# Nanobody edits against a CBM-cenC domain-containing protein from Erwinia tracheiphila

Target sequence, possibly one domain of the protein: MEEKIMTKNLVTNGDFENGLTGWGYSGEPPVVLKEDGISFIRIPAGTFLTQDISPLTIGGKYTFSIKAKASGGFDPNGVMSTRSYNDSTNHEIEPITGEFNVFSSIHSAKVDIKTQIFMLNQGVDQIDGVYLDITNIQFYEN

Starting nanobody (VHH, 114 residues): QVQLVESGGGLVQVGGSLRLSCVVSGSSSDLKYIGWYRQAPGKRREMVADIIGDISIRYAGSVKGRFTISRDNAKKTSYLQMNNVKPEDTGVYYCRLIGGSNYWGQGTQVTVSS

Modelled complex:
């Protein structure tokens, strides 16, 4: 008679099937694209994407997970972070051109009951066709 | 209009120290990202250190343990403290601000000599 507590994804619209709803971003709105039935956001160099997550359970550990690929094939350099007053994390990623792979990190909610997930295309060159493509964004308690 | 001005560059001997400053003026948006990048002759510009949010700090592997990034929000200034410098630290150092838009400074030259 034991009911397992299902892990709930705390990210809203992490697959971009509802456009940019729920997402903050820097600069001009990034483009949402659909290829082979997969919706994803396309982030140029110097653009970041954010969503606020609350409430967290103090003492909880959370998986921050994304699917990402590079497009254009030049210097795909990204970062995925959780931003809190006390409990921040930072994780560099190097996605593969044309191929979605999973990237993840652990967020430990030691003090803060809220965090902001943050993803940035760290590319320095503003060259057309060099993008970080992201989808399947998840944040869930372990 | 947002403007970033780097200063503090110059000639420094191997093993020496130097402190770079980046002053932000004209900004009216929240500062969510500030970073230091460098470009050596014949190379592309690379990240050296950045601050994401209030306390999330990151360093390139080549500078970790030697450089320290900080900021003073009241002065709208970021600092890059460079200790135990090496010849490969030679280059033009740029600060980068991402808020509502993506901004770069004009750069300050650092030259490490033996």
């Amino acid at each position: 008679m034991e009911e397992k507590i299902m892990t709930k994804n705390l990210v809203t619209n992490g697959d971009f099937e509802n456009g940019l709803t729920g997402w903050g971003y820097s600069g001009e709105p990034p483009v949402v694209l659909k290829e082979d039935g997969i919706s994803f956001i396309r982030i140029p160099a110097g653009t970041f994407l954010t969503q606020d997550i609350s409430p967290l359970t103090i003492g909880g550990k959370y998986t921050f997970s994304i699917k990402a690929k590079a497009s254009g094939g030049f210097d795909p350099n990204g970062v995925m972070s959780t931003r809190s007053y006390n409990d921040s994390t930072n994780h560099e990623i190097e996605p593969i051109t044309g191929e979605f792979n999973v990237f993840s990190s652990i967020h430990s909610a030691k003090v803060d009951i809220k965090t902001q997930i943050f993803m940035l295309n760290q590319g320095v060159d503003q060259i057309d066709g060099v993008y970080l493509d992201i989808t399947n964004i998840q944040f869930y308690e372990n | 209009q947002v403007q970033l001005v780097e200063s503090g560059g110059g000639l420094v001997q191997v093993g020496g120290s130097l402190r770079l400053s980046c002053v932000v003026s004209g900004s009216s948006s929240d500062l969510k990202y500030i970073g230091w990048y460098r470009q050596a002759p014949g190379k592309r510009r690379e990240m050296v250190a950045d601050i994401i949010g209030d306390i999330s700090i990151r360093y390139a592997g080549s500078v970790k343990g030697r450089f320290t990034i900080s900021r003073d929000n009241a002065k709208k200034t970021s600092y890059l403290q460079m200790n135990n410098v090496k010849p490969e630290d030679t280059g033009v150092y740029y600060c980068r601000l991402i808020g509502g838009s993506n901004y770069w400074g004009q750069g300050t030259q650092v030259t490490v000599s033996s």

The site covered target strands bearing G46, F48, R83, N90, E92, F118 and L120, and target loops bearing G27, Q122, G123 and V124. Numbering is sequential along each chain rather than by an antibody scheme, and residues are the binder's unless marked as the target's.

At the start, K32 and Y33 of CDR1 lay against target F48 and L120, respectively. In CDR2, I52 met target R83 and F118, and R58 formed a salt bridge with target E92. CDR3 reached target G27, G46, F48 and G123, while framework residues R45 and W104 rested on target V124.

All structures and binding effects described here were computed by a structure prediction model, and none was measured in a laboratory. Each design was built from and compared with the reference, meaning the best design up to that point.

1. With D54G in CDR2, the complex was predicted to be less stable. D54 had no persistent contact with the target, yet the glycine variant could not be placed reliably. No lost contact explained this, though glycine frees the backbone and may have loosened the loop. The starting design remained the reference.

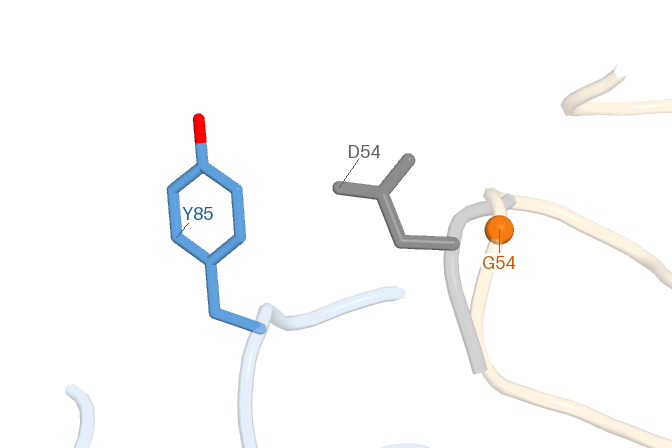
D54G laid onto the reference pose near target Y85, with the old side chain in gray, the new residue in orange and the target in blue. Throughout, dashed lines are the polar contacts of just the one model drawn; the text follows the consensus of the predictions, so the two can differ.

2. Against the reference, I55D in CDR2 roughly tied on predicted binding. Isoleucine had rested against target Y85, which the charged aspartate only grazed. Y33 moved from target L120 to target F48, I98 left target G46 and F48, and G99 gained a backbone hydrogen bond with target G46. These gains and losses may have offset each other. The edit was not kept.

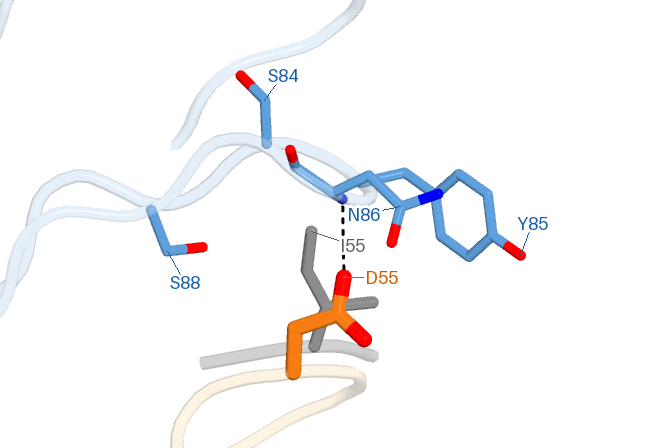
I55D with target S84, Y85, N86 and S88.

3. The model suggested that R96K in CDR3 hindered recognition of the target. R96 had hydrogen-bonded to the backbone of target G123, and the lysine variant had no dependable binding geometry. Lysine retains the positive charge, so the longer reach or the flat, hydrogen-bonding head of arginine probably mattered. R96 stayed.

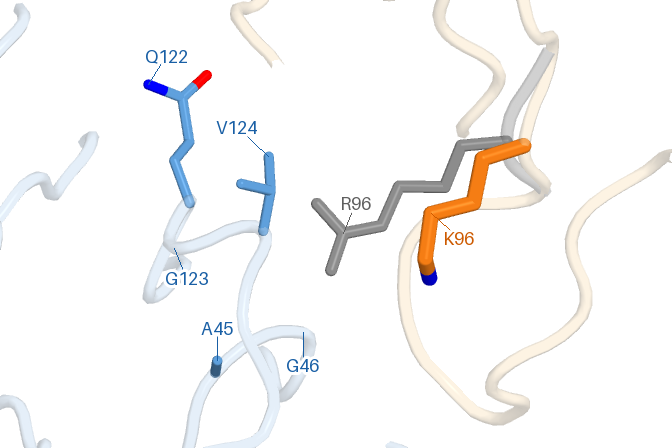
R96K laid onto the reference pose, with target A45, G46, Q122, G123 and V124.

4. Given D50Q in CDR2, modelled binding dropped. D50 had sat just within reach of target Q122, whereas the variant's position on the target was uncertain. Glutamine is longer and uncharged, and either difference could have upset the fit beside that target amide. The edit was discarded.

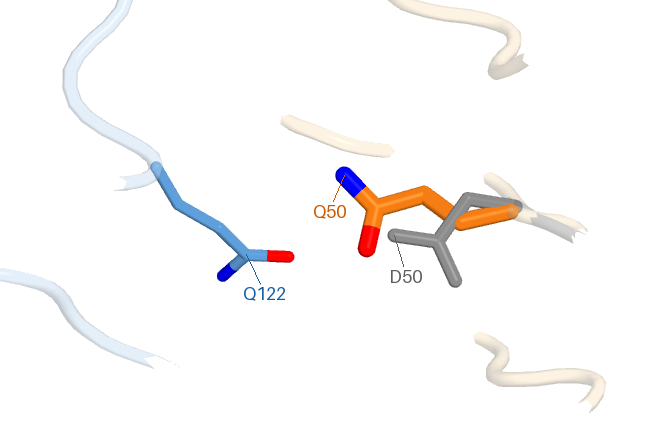
D50Q laid onto the reference pose, with target Q122.

5. D54F left the nanobody a weaker binder in the prediction. An aromatic ring replaced an aspartate that had no lasting target partner, and no trustworthy arrangement of the complex emerged. Since removing the side chain and enlarging it had both hurt, the charge or turn-forming tendency of aspartate seemed a likelier factor than size alone. D54 was retained.

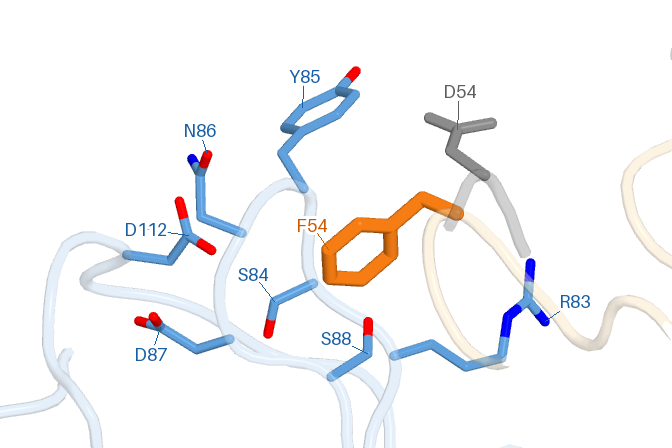
D54F laid onto the reference pose, with target R83 through S88 and D112.

6. Predicted affinity for the I57L variant went up. Neither isoleucine nor leucine at this CDR2 position touched the target consistently, and nearby I55 lost its packing with target Y85, so the contacts did not account for the gain. Moving the side-chain branch away from the backbone may have eased the local conformation. I57L was carried forward in the new reference.

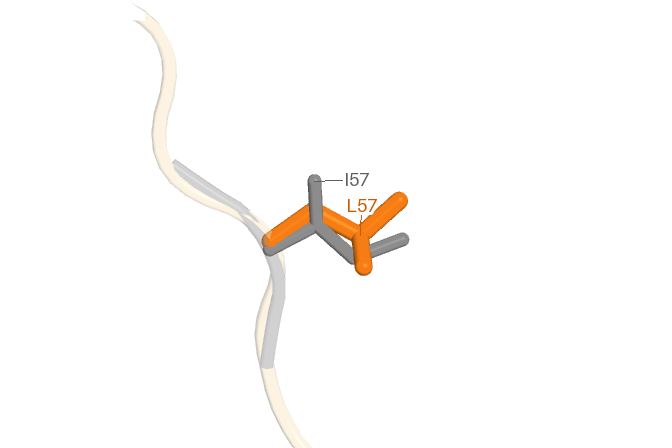
I57L with the earlier binder laid onto the new pose and no target residue close enough to draw.

7. With D54R, the complex was predicted to be much less stable. The aspartate still had no regular target contact, and the arginine variant found no reliable placement. Charge reversal cost more than either neutral replacement had, which suggested a longer-range electrostatic role for D54, perhaps involving the positive target R83 beside CDR2. The reference was unchanged.

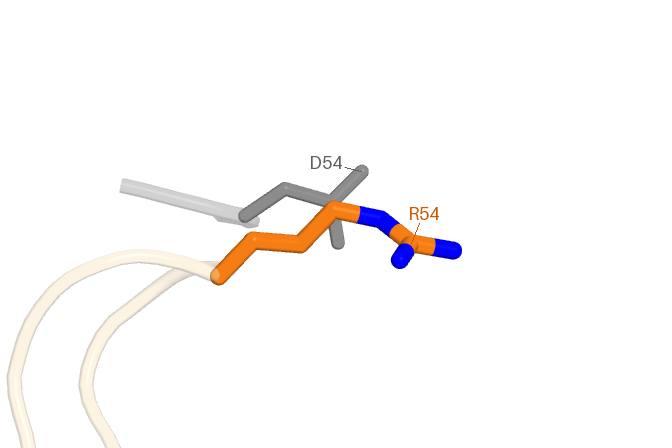
D54R, with no target residue close enough to draw.

8. Against the reference, G99M in CDR3 lost on predicted binding. G99 had skimmed target S26 and G27, and the model could not settle how the methionine variant would sit. A long side chain may have blocked the close backbone approach that glycine allows, or altered the bend of CDR3. G99 stayed.

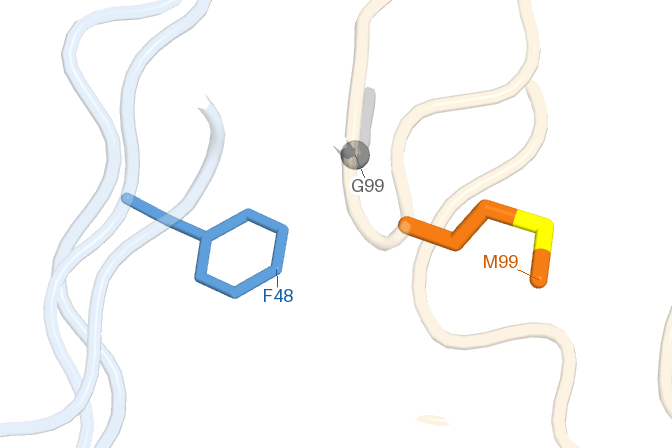
G99M with target F48.

9. The model suggested that I55D, now made alongside L57, hindered recognition. In this reference I55 lay against target R83 and S84. An aspartate might in principle have paired with that arginine, but the variant's placement was too uncertain to support such a bridge. The contrast with design 2 suggested that the cost of losing isoleucine depended on its surroundings. The edit was dropped.

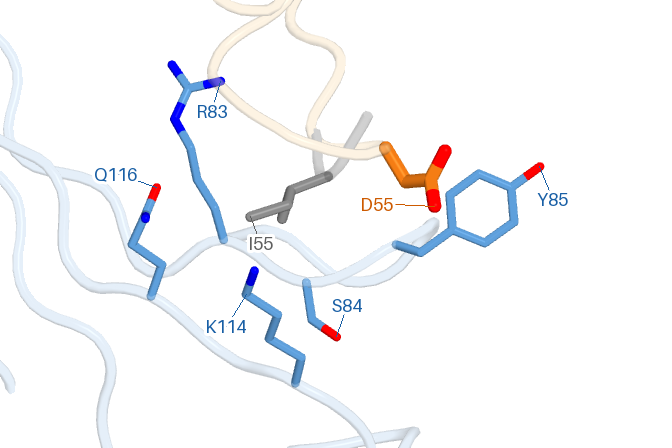
I55D laid onto the reference pose, with target R83, S84, Y85, K114 and Q116.

10. Given S101G in CDR3, computed binding rose. Serine and glycine both made only glancing contact with target G27, while over in CDR2, I55 regained its packing with target Y85. The benefit was therefore probably indirect: glycine permits backbone angles that are costly for serine and may have let the binder seat better. S101G joined I57L in the reference.

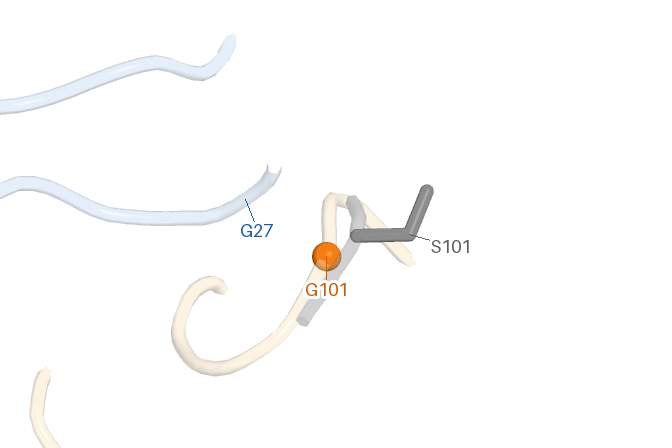
S101G with target G27.

11. I55D, made with both L57 and G101 present, left a far weaker predicted binder. Packing against target S84 and Y85 gave way to a faint touch on target N86. Although N102 gained contact with target A45, Y33 came off target L120, W104 came off target V124, and G99 lost a backbone hydrogen bond with target G27. The spread of these losses suggested that the nonpolar I55 helped hold this reference in position. I55 was kept.

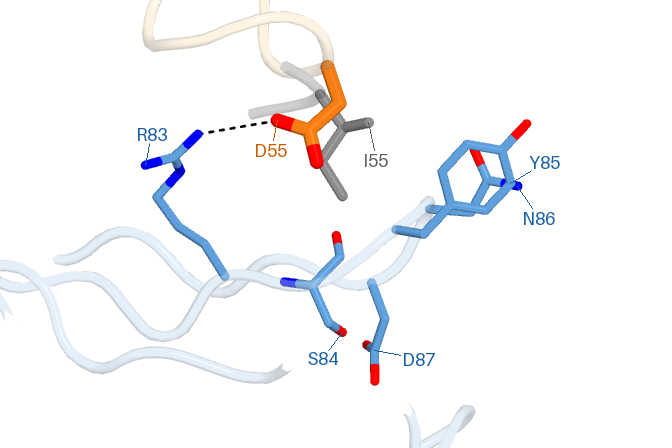
I55D with target R83, S84, Y85, N86 and D87.

12. Predicted affinity for the G101F variant went down sharply. Glycine had brushed target G27, and phenylalanine found no stable partner on the target despite its size. Glycine had now outperformed both serine and phenylalanine, consistent with a position where compactness or backbone freedom counted for more than added surface. G101 stayed.

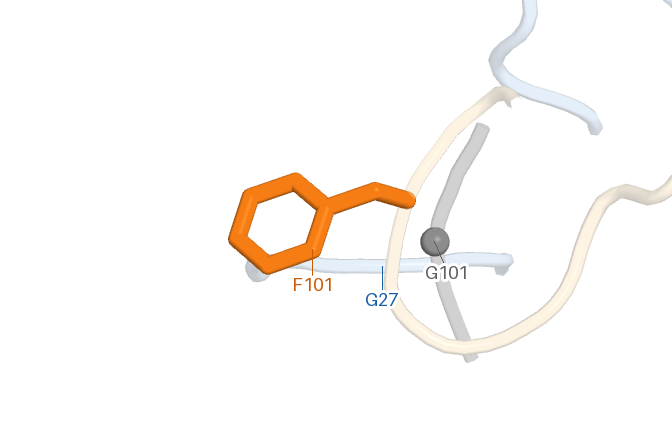
G101F with target G27.

13. With G53L in CDR2, the complex was predicted to be more stable. Glycine had scarcely reached target R83, whereas leucine settled against both target R83 and F118. An aromatic ring and the aliphatic stem of an arginine suit a branched nonpolar side chain, so leucine probably filled unused space. I55 also gained packing with target R83, and framework Y37 gained a hydrogen bond to target Q122. G53L was added to the reference.

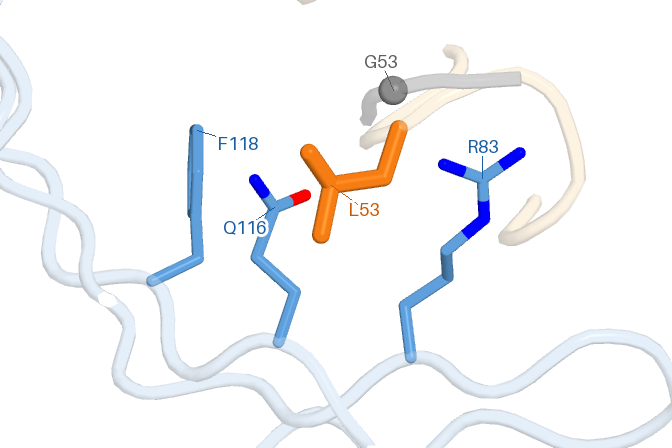
G53L with target R83, Q116 and F118.

14. Against the reference, Y33W in CDR1 lost heavily on predicted binding. Y33 had both pressed against target L120 and hydrogen-bonded to target Q122, and the variant had no convincing bound arrangement. Tryptophan is aromatic too, but it is bulkier and lacks the hydroxyl, so it probably could not serve both partners. The edit was discarded.

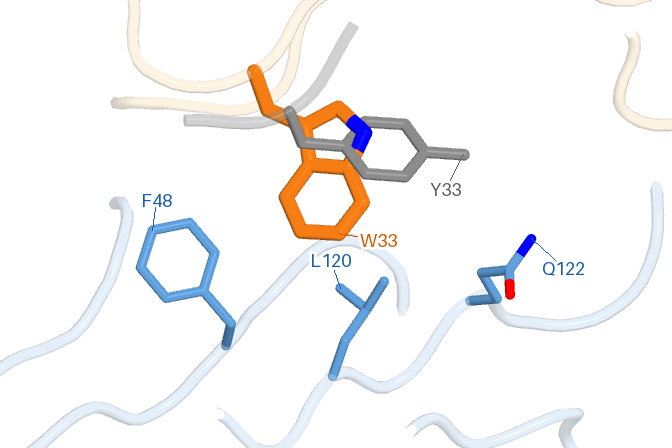
Y33W with target F48, L120 and Q122.

15. The model suggested that G100T in CDR3 hindered recognition. In this reference G100 touched target G27 only lightly, while threonine formed a backbone-to-backbone hydrogen bond with it. The contacts thus did not explain the loss. A residue branched next to the backbone may have strained the loop by more than the bond repaid. G100 stayed.

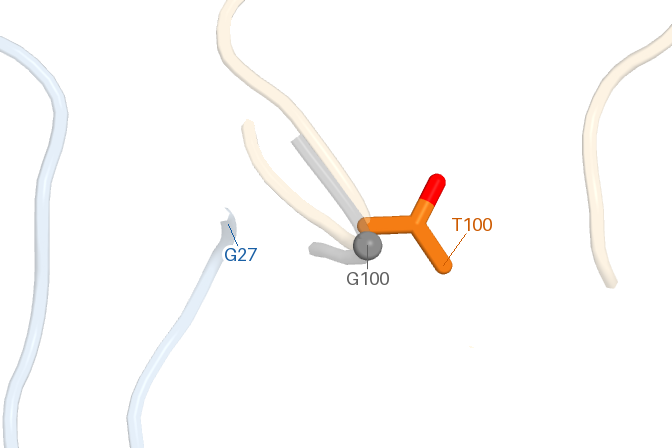
G100T with target G27.

16. Given Y33H, modelled binding dropped steeply. Tyrosine had spanned target L120 and Q122, and the histidine variant could not be positioned with any assurance. Histidine can form hydrogen bonds, but it is shorter and offers less nonpolar surface. With both a larger and a smaller ring disfavored, the position appeared to depend on the particular shape and hydroxyl of tyrosine. Y33 was retained.

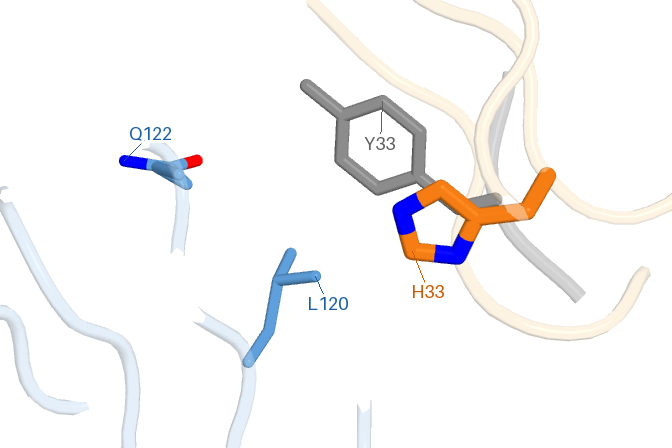
Y33H with target L120 and Q122.

The best design overall was design 13, carrying G53L, I57L and S101G. Its predicted binding was far better than that of the starting nanobody, and its interface was modelled with moderate confidence.

Final sequence: QVQLVESGGGLVQVGGSLRLSCVVSGSSSDLKYIGWYRQAPGKRREMVADIILDISLRYAGSVKGRFTISRDNAKKTSYLQMNNVKPEDTGVYYCRLIGGGNYWGQGTQVTVSS

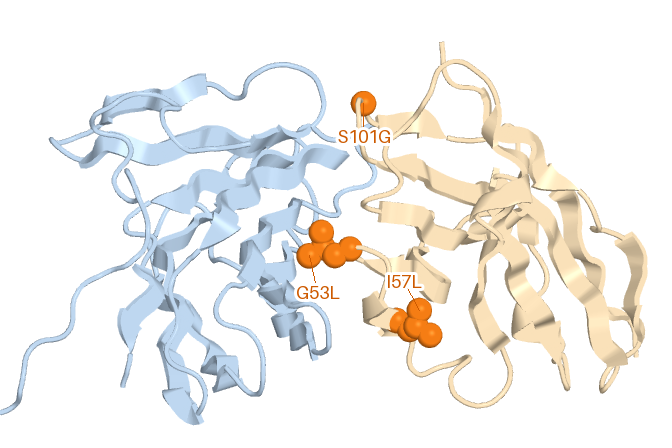
The whole final complex, with the target in pale blue, the binder in pale orange and the side chains changed from the start as orange spheres.

Taken together, the predictions favored nonpolar CDR2 side chains over target R83 and F118, supplied by I52, L53 and I55. They also favored tyrosine at position 33, linking target L120 to target Q122. That glutamine was the polar center of the final interface, with hydrogen bonds from Y33, Y37, D50 and R58, while R96 bonded to the backbone of target Q122 and G123. Aspartate was preferred to glutamine at position 50, and arginine to lysine at 96.

Other final contacts were never tested by an edit. K32 and I98 lay on target F48, I98 and N102 on target G46, and R45 and W104 on target V124. S56 hydrogen-bonded to target N90, and R58 kept its salt bridge with target E92.

At positions with little direct contact, the predictions favored aspartate at 54, leucine at 57 and glycine at 99 through 101. They argued against bulk in that glycine run, aspartate at 55, loss or especially reversal of the charge at 54, and even seemingly conservative replacements for Y33 and R96.